Side-chain changes in a minibinder against a Lacal_2735 family protein

The target was a Lacal_2735 family protein from a Flavobacteriales bacterium.

Target sequence: MPAAAKPTRILSSGFVKMKLKAITNKAEKKRACEAYLKQMEEQREIQKKSRSSIEDTDDIIRFLRAEIKHLTS

Starting binder sequence: HPLERMRRRMALRRMILENIQELKEFVDEMEERYGPMAARLKQIHREMKAELLRMAGSIDDYTEEDIIKVIFRHFGRALDAVEEINRRAAQ

This is the structural model for those sequences.
Amino acid sequence: MPAAAKPTRILSSGFVKMKLKAITNKAEKKRACEAYLKQMEEQREIQKKSRSSIEDTDDIIRFLRAEIKHLTS
Amino acid sequence: HPLERMRRRMALRRMILENIQELKEFVDEMEERYGPMAARLKQIHREMKAELLRMAGSIDDYTEEDIIKVIFRHFGRALDAVEEINRRAAQ
Repeated sequence: MPAAAKPTRILSSGFVKMKLKAITNKAEKKRACEAYLKQMEEQREIQKKSRSSIEDTDDIIRFLRAEIKHLTS
Repeated sequence: HPLERMRRRMALRRMILENIQELKEFVDEMEERYGPMAARLKQIHREMKAELLRMAGSIDDYTEEDIIKVIFRHFGRALDAVEEINRRAAQ
């Protein structure tokens, strides 16, 4: 993620899930989940600073953590 | 006040256009990969585009939340369509 002075685009949980569902390879999906998790944790901090709702972001973070665990097992 | 209103219009219009383009790119990829099985995704993109552009034409009538809800709904529909493609491909 580039470090920028301006806000990064906020991604919806629907968008992230849609992209992940299109990945059929298990290893590729795990890597994508890990990348999105890092991005969503950064998005959460941006939303906290702007006092925006973090509920959707927290839901997708929980989903991503569960998916990584599943794909690791 | 008037400058804030203009910045708001520009930001909302940008959000609309970006999301239309994002779904288009995804649908193009899926159409290339799955051919006719991506037809529902293509239709969802057309419907999202039509609804969001209609909102853009009357942008002052909508909050950011109104627009985000429409975007989320269509990406939810797209997710459902991808799940159906996956089911058909796995048969």

All the structures and effects on binding described here were computed, and none was measured.

The first candidate carried N86Q, in the binder's third helix, and was predicted to leave the stability of the complex about unchanged. Asn86 had donated a hydrogen bond to the backbone of target Lys21. Glutamine, the same amide on a longer stem, kept that bond and also rested against the lysine, but the added contact brought no evident benefit. The starting design remained the reference, the best design so far and the one on which the next candidate was built.

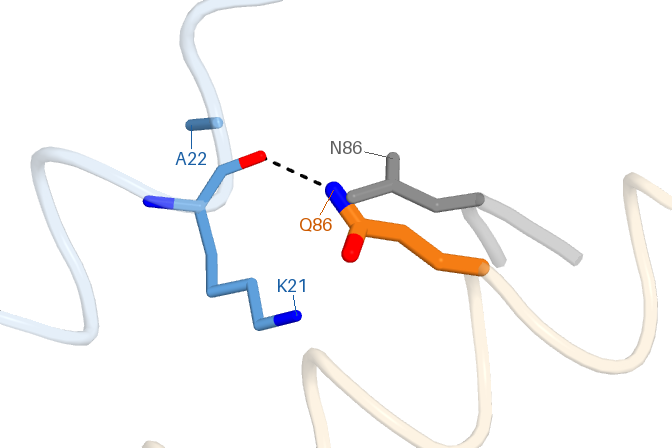
N86Q beside target Lys21 and Ala22, with the old side chain in gray, the new one in orange and the target's residues in blue. Each close-up shows one of several predicted models, with close polar atoms joined by dashes; the discussion ignores those that don't recur across predictions.

Next came M15F and E22D, both in the first helix, which together were predicted to stabilize the complex. Binder Met15 had made no lasting contact, whereas the phenylalanine lay against target Arg9. Binder Asp22 kept the contact that glutamate had made with the target's own Phe15 and added a salt bridge to Arg9. An aromatic face and a carboxylate are both good partners for arginine, so either could have helped. This candidate became the reference.

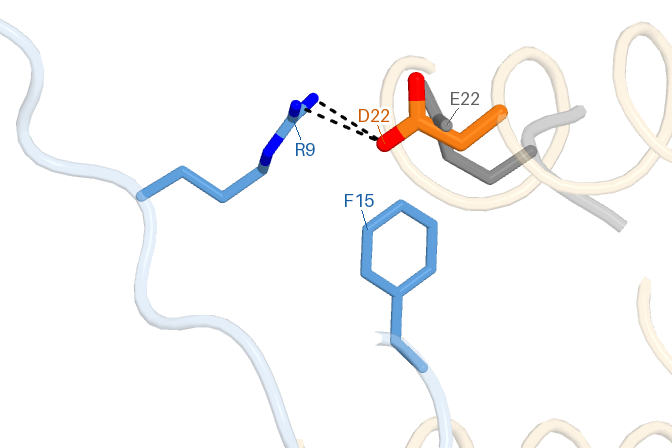
E22D with target Arg9 and Phe15.

Combining the reversal F15M with E18Q made no appreciable difference to predicted stability. The restored methionine lost the ring's contact with target Arg9, while binder Gln18 leaned on that arginine as Glu18 had. Elsewhere, binder Phe72 picked up a contact with target Asp56. This suggested that Asp22 mattered more than the ring in the earlier gain, although the accompanying E18Q kept it from being a clean test. The reference kept Phe15 and Glu18.

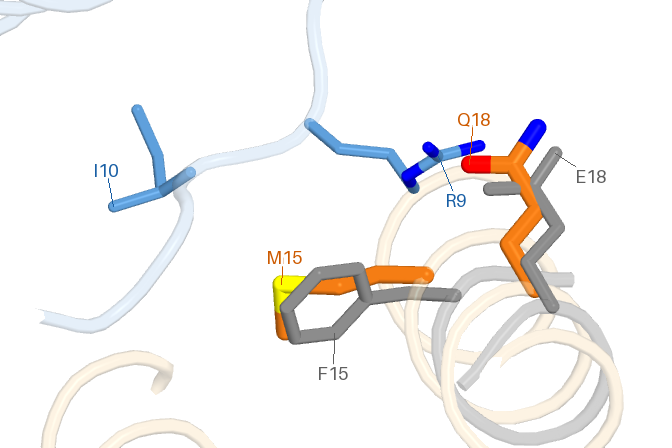
E18Q and F15M near target Arg9 and Ile10.

V82E, in the third helix, was predicted to destabilize the complex severely. Val82 had sat against target Lys21, and with glutamate there the binder could no longer be placed reliably on the target. An acid beside a lysine may sound attractive, but much of a lysine side chain is hydrocarbon. The valine probably supplied a compact nonpolar surface where a partly buried charge was costly.

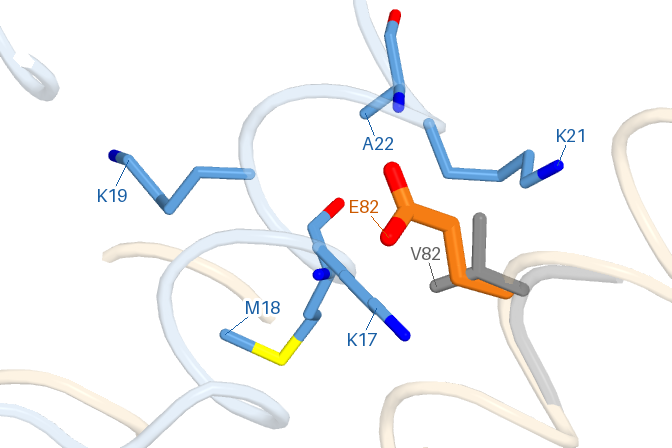
V82E, overlaid on the reference pose, with target Lys17, Met18, Lys19, Lys21 and Ala22.

A candidate with D22W and L79W was also predicted to be strongly destabilizing. In the reference, binder Asp22 paired with target Arg9 and touched target Phe15, while binder Leu79, in the third helix, lay against target Lys17. No dependable arrangement emerged for the mutant. Tryptophan could not have kept the salt bridge, and its bulk may have crowded either site, but the two effects could not be separated.

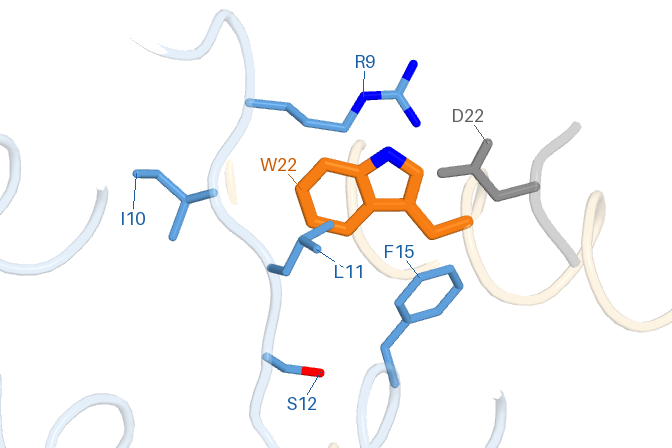
D22W with target Arg9, Ile10, Leu11, Ser12 and Phe15.

F26V with F72T was predicted to destabilize the complex. From the first helix, Phe26 had covered target Met18, Lys19 and Ala22, and from the third, Phe72 had met target Leu11 and Ser12. Both rings gave way to short, branched side chains, and the binder's position became uncertain. Valine may have been too small to span the patch under Phe26, though the threonine could have contributed too.

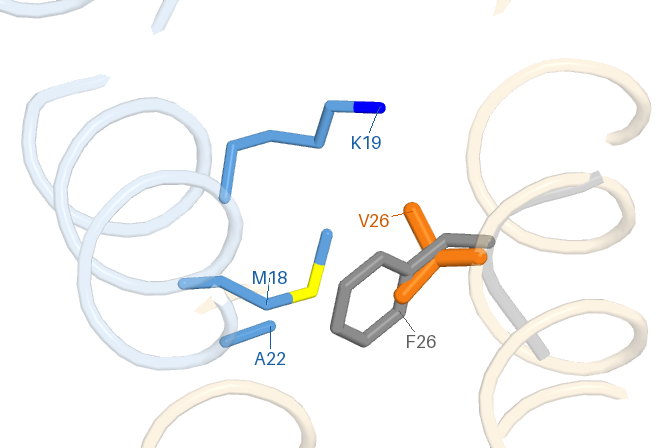
F26V, overlaid on the reference pose, with target Met18, Lys19 and Ala22.

For L23G and F26I, about a turn apart on the first helix, the prediction was a large destabilization. Binder Leu23 and Phe26 had both pressed on target Met18, and without them no trustworthy model of the complex was obtained. Glycine removes the side chain and tends to loosen a helix, while isoleucine lacks the reach of a ring. Together they probably stripped away much of the nonpolar cover around the methionine.

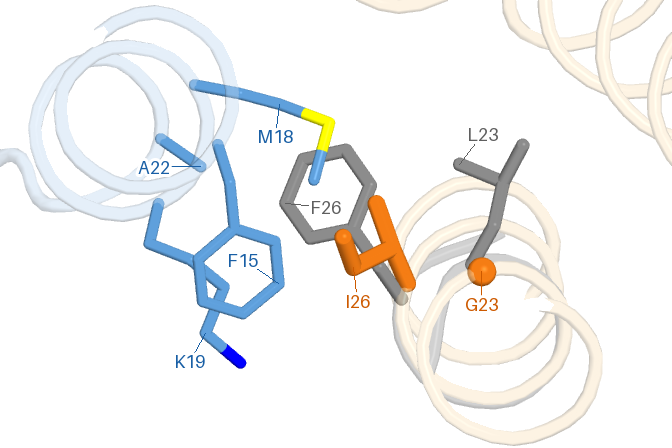
F26I and L23G, overlaid on the reference pose, with target Phe15, Met18, Lys19 and Ala22.

The next candidate combined R33E and E83L, and its complex was predicted to be far less stable. Arg33, in the first helix, had donated a hydrogen bond to the backbone of target Ala22, and Glu83, in the third, had lain alongside target Lys21. Glutamate cannot donate that bond, and leucine removed a negative charge near the lysine. Either loss might have mattered, but the mutant's geometry was too uncertain to tell.

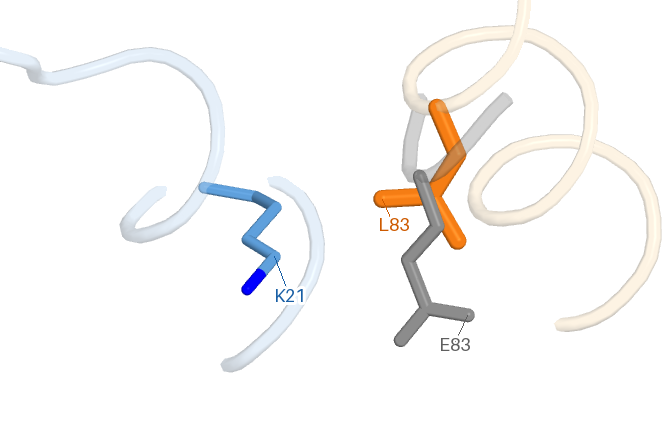
E83L beside target Lys21.

N86Q then came up again, now on the reference carrying M15F and E22D, and once more it was predicted to be neutral. Like asparagine, the glutamine bonded to the backbone of target Lys21, and it again added some packing against that residue. The position seemed to accept an amide of either length, and Asn86 stayed.

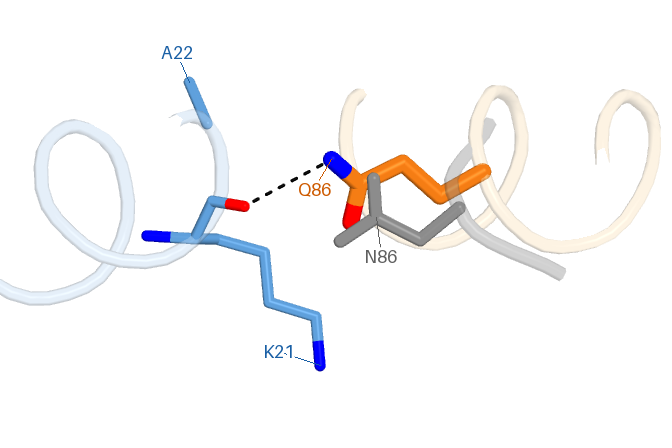
N86Q with target Lys21 and Ala22.

On its own, R33Y was predicted to destabilize the complex greatly. Arginine had reached the backbone of target Ala22, whereas the tyrosine variant found no convincing placement. A rigid ring may have fitted poorly where a flexible chain had been, or the positive charge may have mattered, since R33E had removed it as well. The result did not show that the hydrogen bond itself was essential.

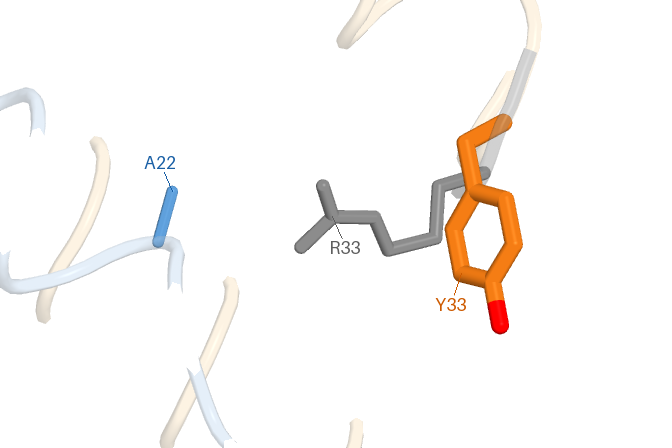
R33Y beside target Ala22.

Pairing R33Y with N86Y likewise gave a large predicted destabilization. Binder Arg33 and Asn86 had bonded to the target backbone at Ala22 and Lys21 respectively, and the contacts of the tyrosines could not be established. Because R33Y alone had already been so damaging, this candidate said little about tyrosine at position 86.

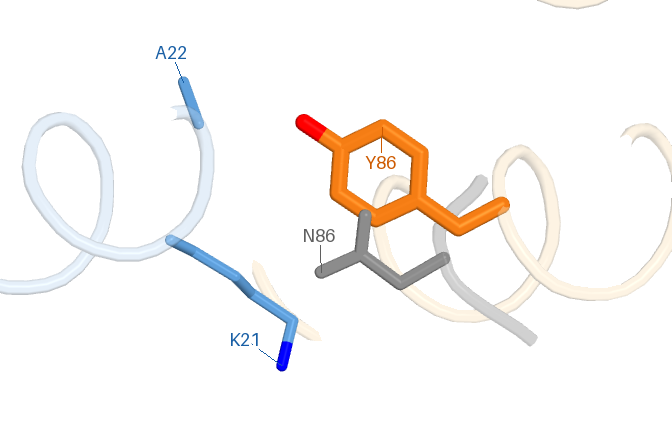
N86Y with target Lys21 and Ala22.

D22P and F26A together were predicted to destabilize the complex sharply. Proline removed the acid that had paired with target Arg9, and alanine removed the ring that had spanned target Met18, Lys19 and Ala22. Proline also lacks the backbone hydrogen that holds a helix together, so the first helix may have been distorted. The modelling settled on no clear way for this candidate to bind.

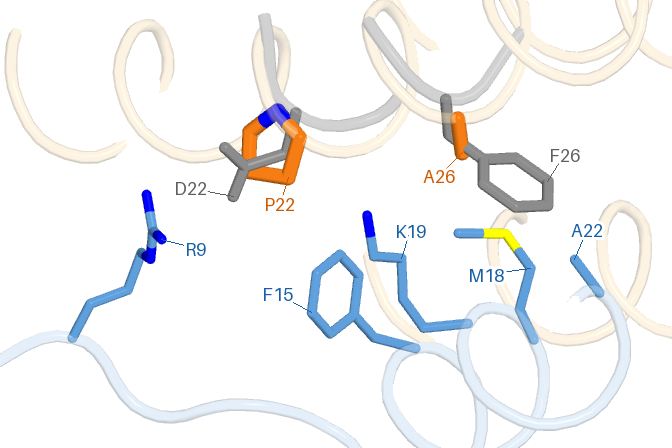
D22P and F26A, overlaid on the reference pose, with target Arg9, Phe15, Met18, Lys19 and Ala22.

The single mutation L23S brought a steep fall in the predicted stability of the complex. Leu23 had rested on target Met18, and with serine the binder had no well-defined seat. A small hydroxyl group is a poor substitute for leucine against a greasy methionine. In agreement with the earlier candidate containing glycine here, this suggested that position 23 needed nonpolar bulk.

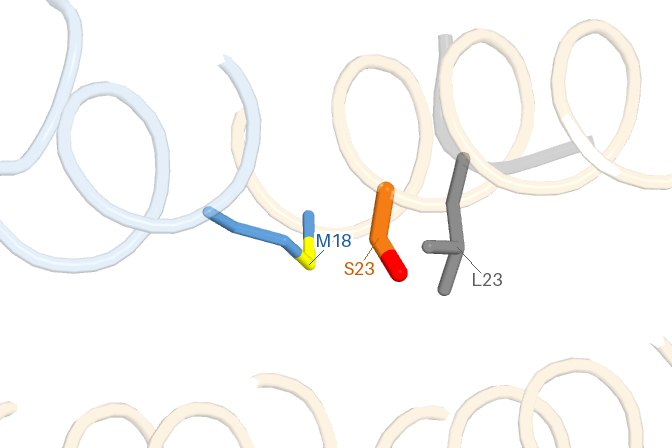
L23S beside target Met18.

E32A with L79K was predicted to stabilize the complex greatly. Position 32, in the first helix, had no persistent contact with the target before or after. Leu79 had touched only target Lys17 in the reference, but Lys79 stretched along target Lys17, Met18 and Lys21. Its long, flexible chain apparently fitted well despite the positive charges nearby. Binder Phe72 also gained a contact with target Gly14, while binder Arg33 lost its bond to the target's Ala22 backbone, so that bond appeared dispensable. The contacts pointed toward Lys79, but alanine favors helices and might have helped indirectly. Both mutations passed into the new reference.

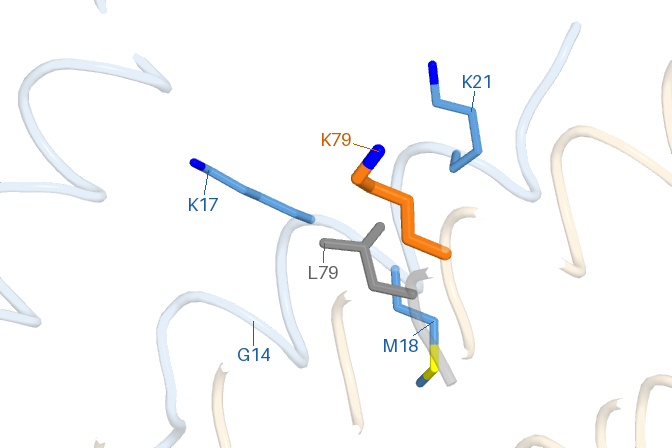
L79K with target Gly14, Lys17, Met18 and Lys21.

E64T, early in the third helix, was predicted to destabilize the complex. Glu64 had only grazed target Ser52 and Ser53, and threonine made no regular contact at all. Farther away, binder Met30 came to rest on target Ala22. These small shifts did not readily explain the loss, and Glu64 was retained.

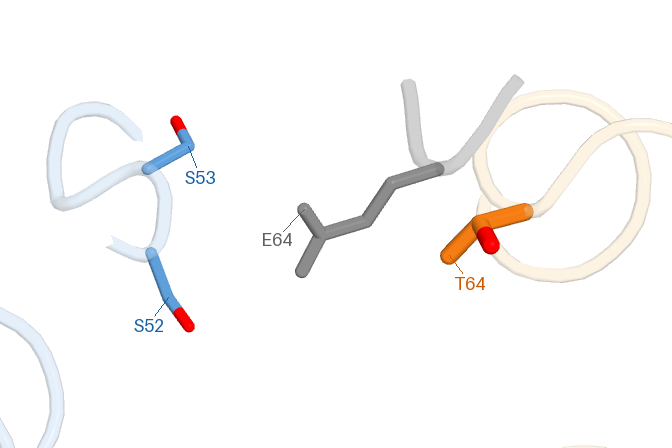
E64T near target Ser52 and Ser53.

With K79Y and E83Y, the complex was predicted to be heavily destabilized. Binder Tyr79 still met target Lys17 and Lys21 but no longer touched Met18. Binder Tyr83 stayed against target Lys21 but could not form the salt bridge that Glu83 made in this reference. The rings thus remained at the interface, yet probably failed to replace the fit of the lysine, the charge of the glutamate, or both.

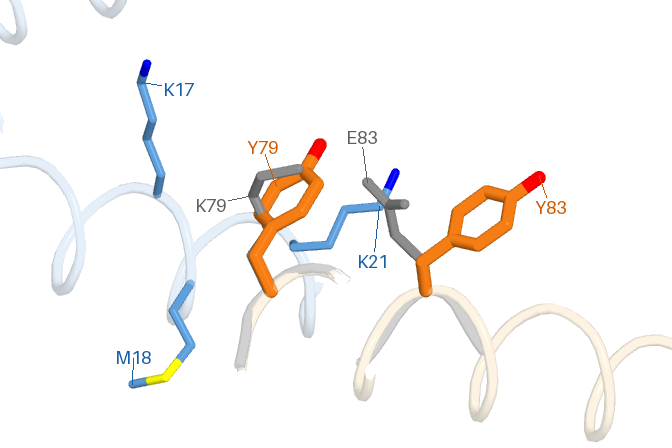
K79Y and E83Y with target Lys17, Met18 and Lys21.

F72N, in the third helix, was predicted to stabilize the complex. Phe72 had simply lain against target Gly14. Asparagine instead formed hydrogen bonds with target Ser12, Ser13 and Asp56, and with the backbone of Gly14. An amide can both donate and accept hydrogen bonds, which probably suited this polar patch better than a ring did. Elsewhere, binder Phe15 gained a contact with target Ile10, and binder Glu65 came close to the similarly charged target Glu55. This candidate became the reference.

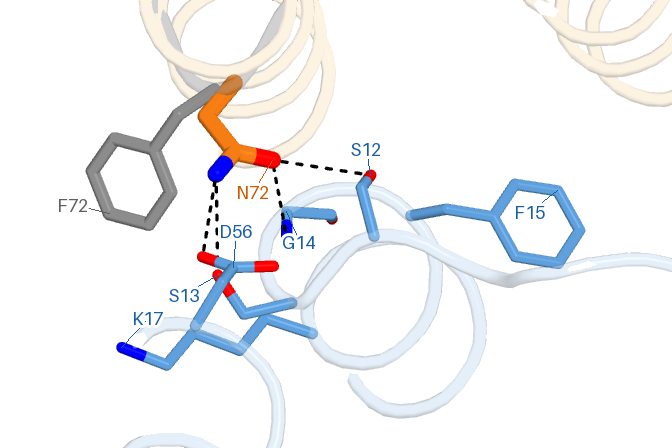
F72N with target Ser12, Ser13, Gly14, Phe15, Lys17 and Asp56.

N72D together with F75Y was predicted to destabilize the complex. Binder Asp72 kept the bonds to target Ser12 and the Gly14 backbone but lost those to Ser13 and Asp56, and it set its negative charge beside that of Asp56. Binder Ile68 also lost contact with that target aspartate. Binder Tyr75 covered target Gly14, Phe15 and Met18 just as phenylalanine had. Repulsion and lost bonds at position 72 were therefore the likelier cause, although a cost from the tyrosine hydroxyl could not be excluded. Neither mutation was kept.

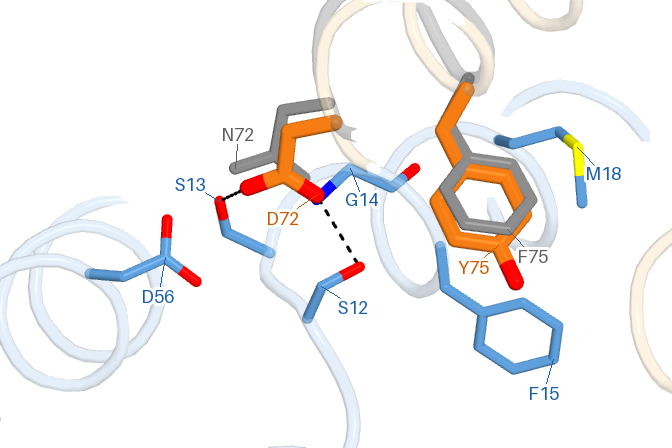
N72D and F75Y with target Ser12, Ser13, Gly14, Phe15, Met18 and Asp56.

The best design overall carried M15F, E22D, E32A, F72N and L79K, and it was predicted to form a far more stable complex than the starting design.

Final binder sequence: HPLERMRRRMALRRFILENIQDLKEFVDEMEARYGPMAARLKQIHREMKAELLRMAGSIDDYTEEDIIKVINRHFGRAKDAVEEINRRAAQ

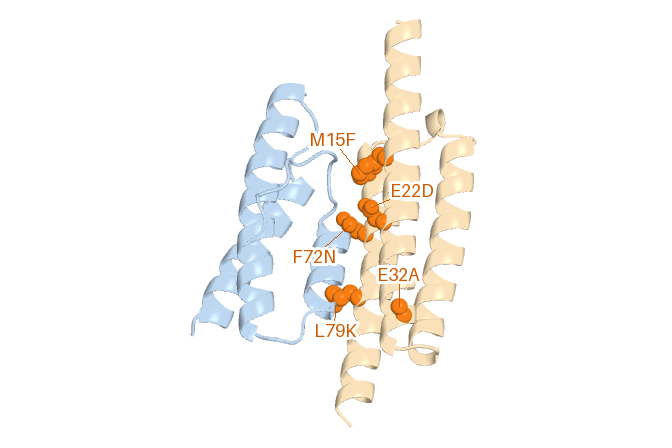
The whole final complex, with the target in pale blue, the binder in pale orange and the side chains that differ from the start as orange spheres.

Taken together, the predictions favored a binder that surrounded target Met18 with nonpolar side chains: Leu23 and Phe26 from the first helix, and Phe75 and Ala78 from the third. The evidence was most direct for Leu23, since Phe26 and Phe75 changed only in pairs and Ala78 was never varied. Around target Lys21, the favored binder offered a long, flexible lysine at 79, a compact nonpolar valine at 82, an acid at 83, and an amide at 86 to reach the backbone.

The polar patches called for matching chemistry. Target Arg9 was best met by a design with aspartate at binder position 22, while the ring at binder position 15 seemed optional. The patch formed by target Ser12, Ser13, Gly14 and Asp56 favored a neutral asparagine at binder position 72. Keeping Arg33 and Glu64 on the binder was also favored, for reasons the contacts left unclear.

The predictions argued against a small polar residue at binder position 23, an acid at 82 and tyrosine at 33. With less certainty, because the mutations came in pairs, they also argued against shrinking Phe26, placing tryptophan or proline at 22, putting large aromatic rings at 79 or 83, and setting a negative charge at 72 beside the target's Asp56.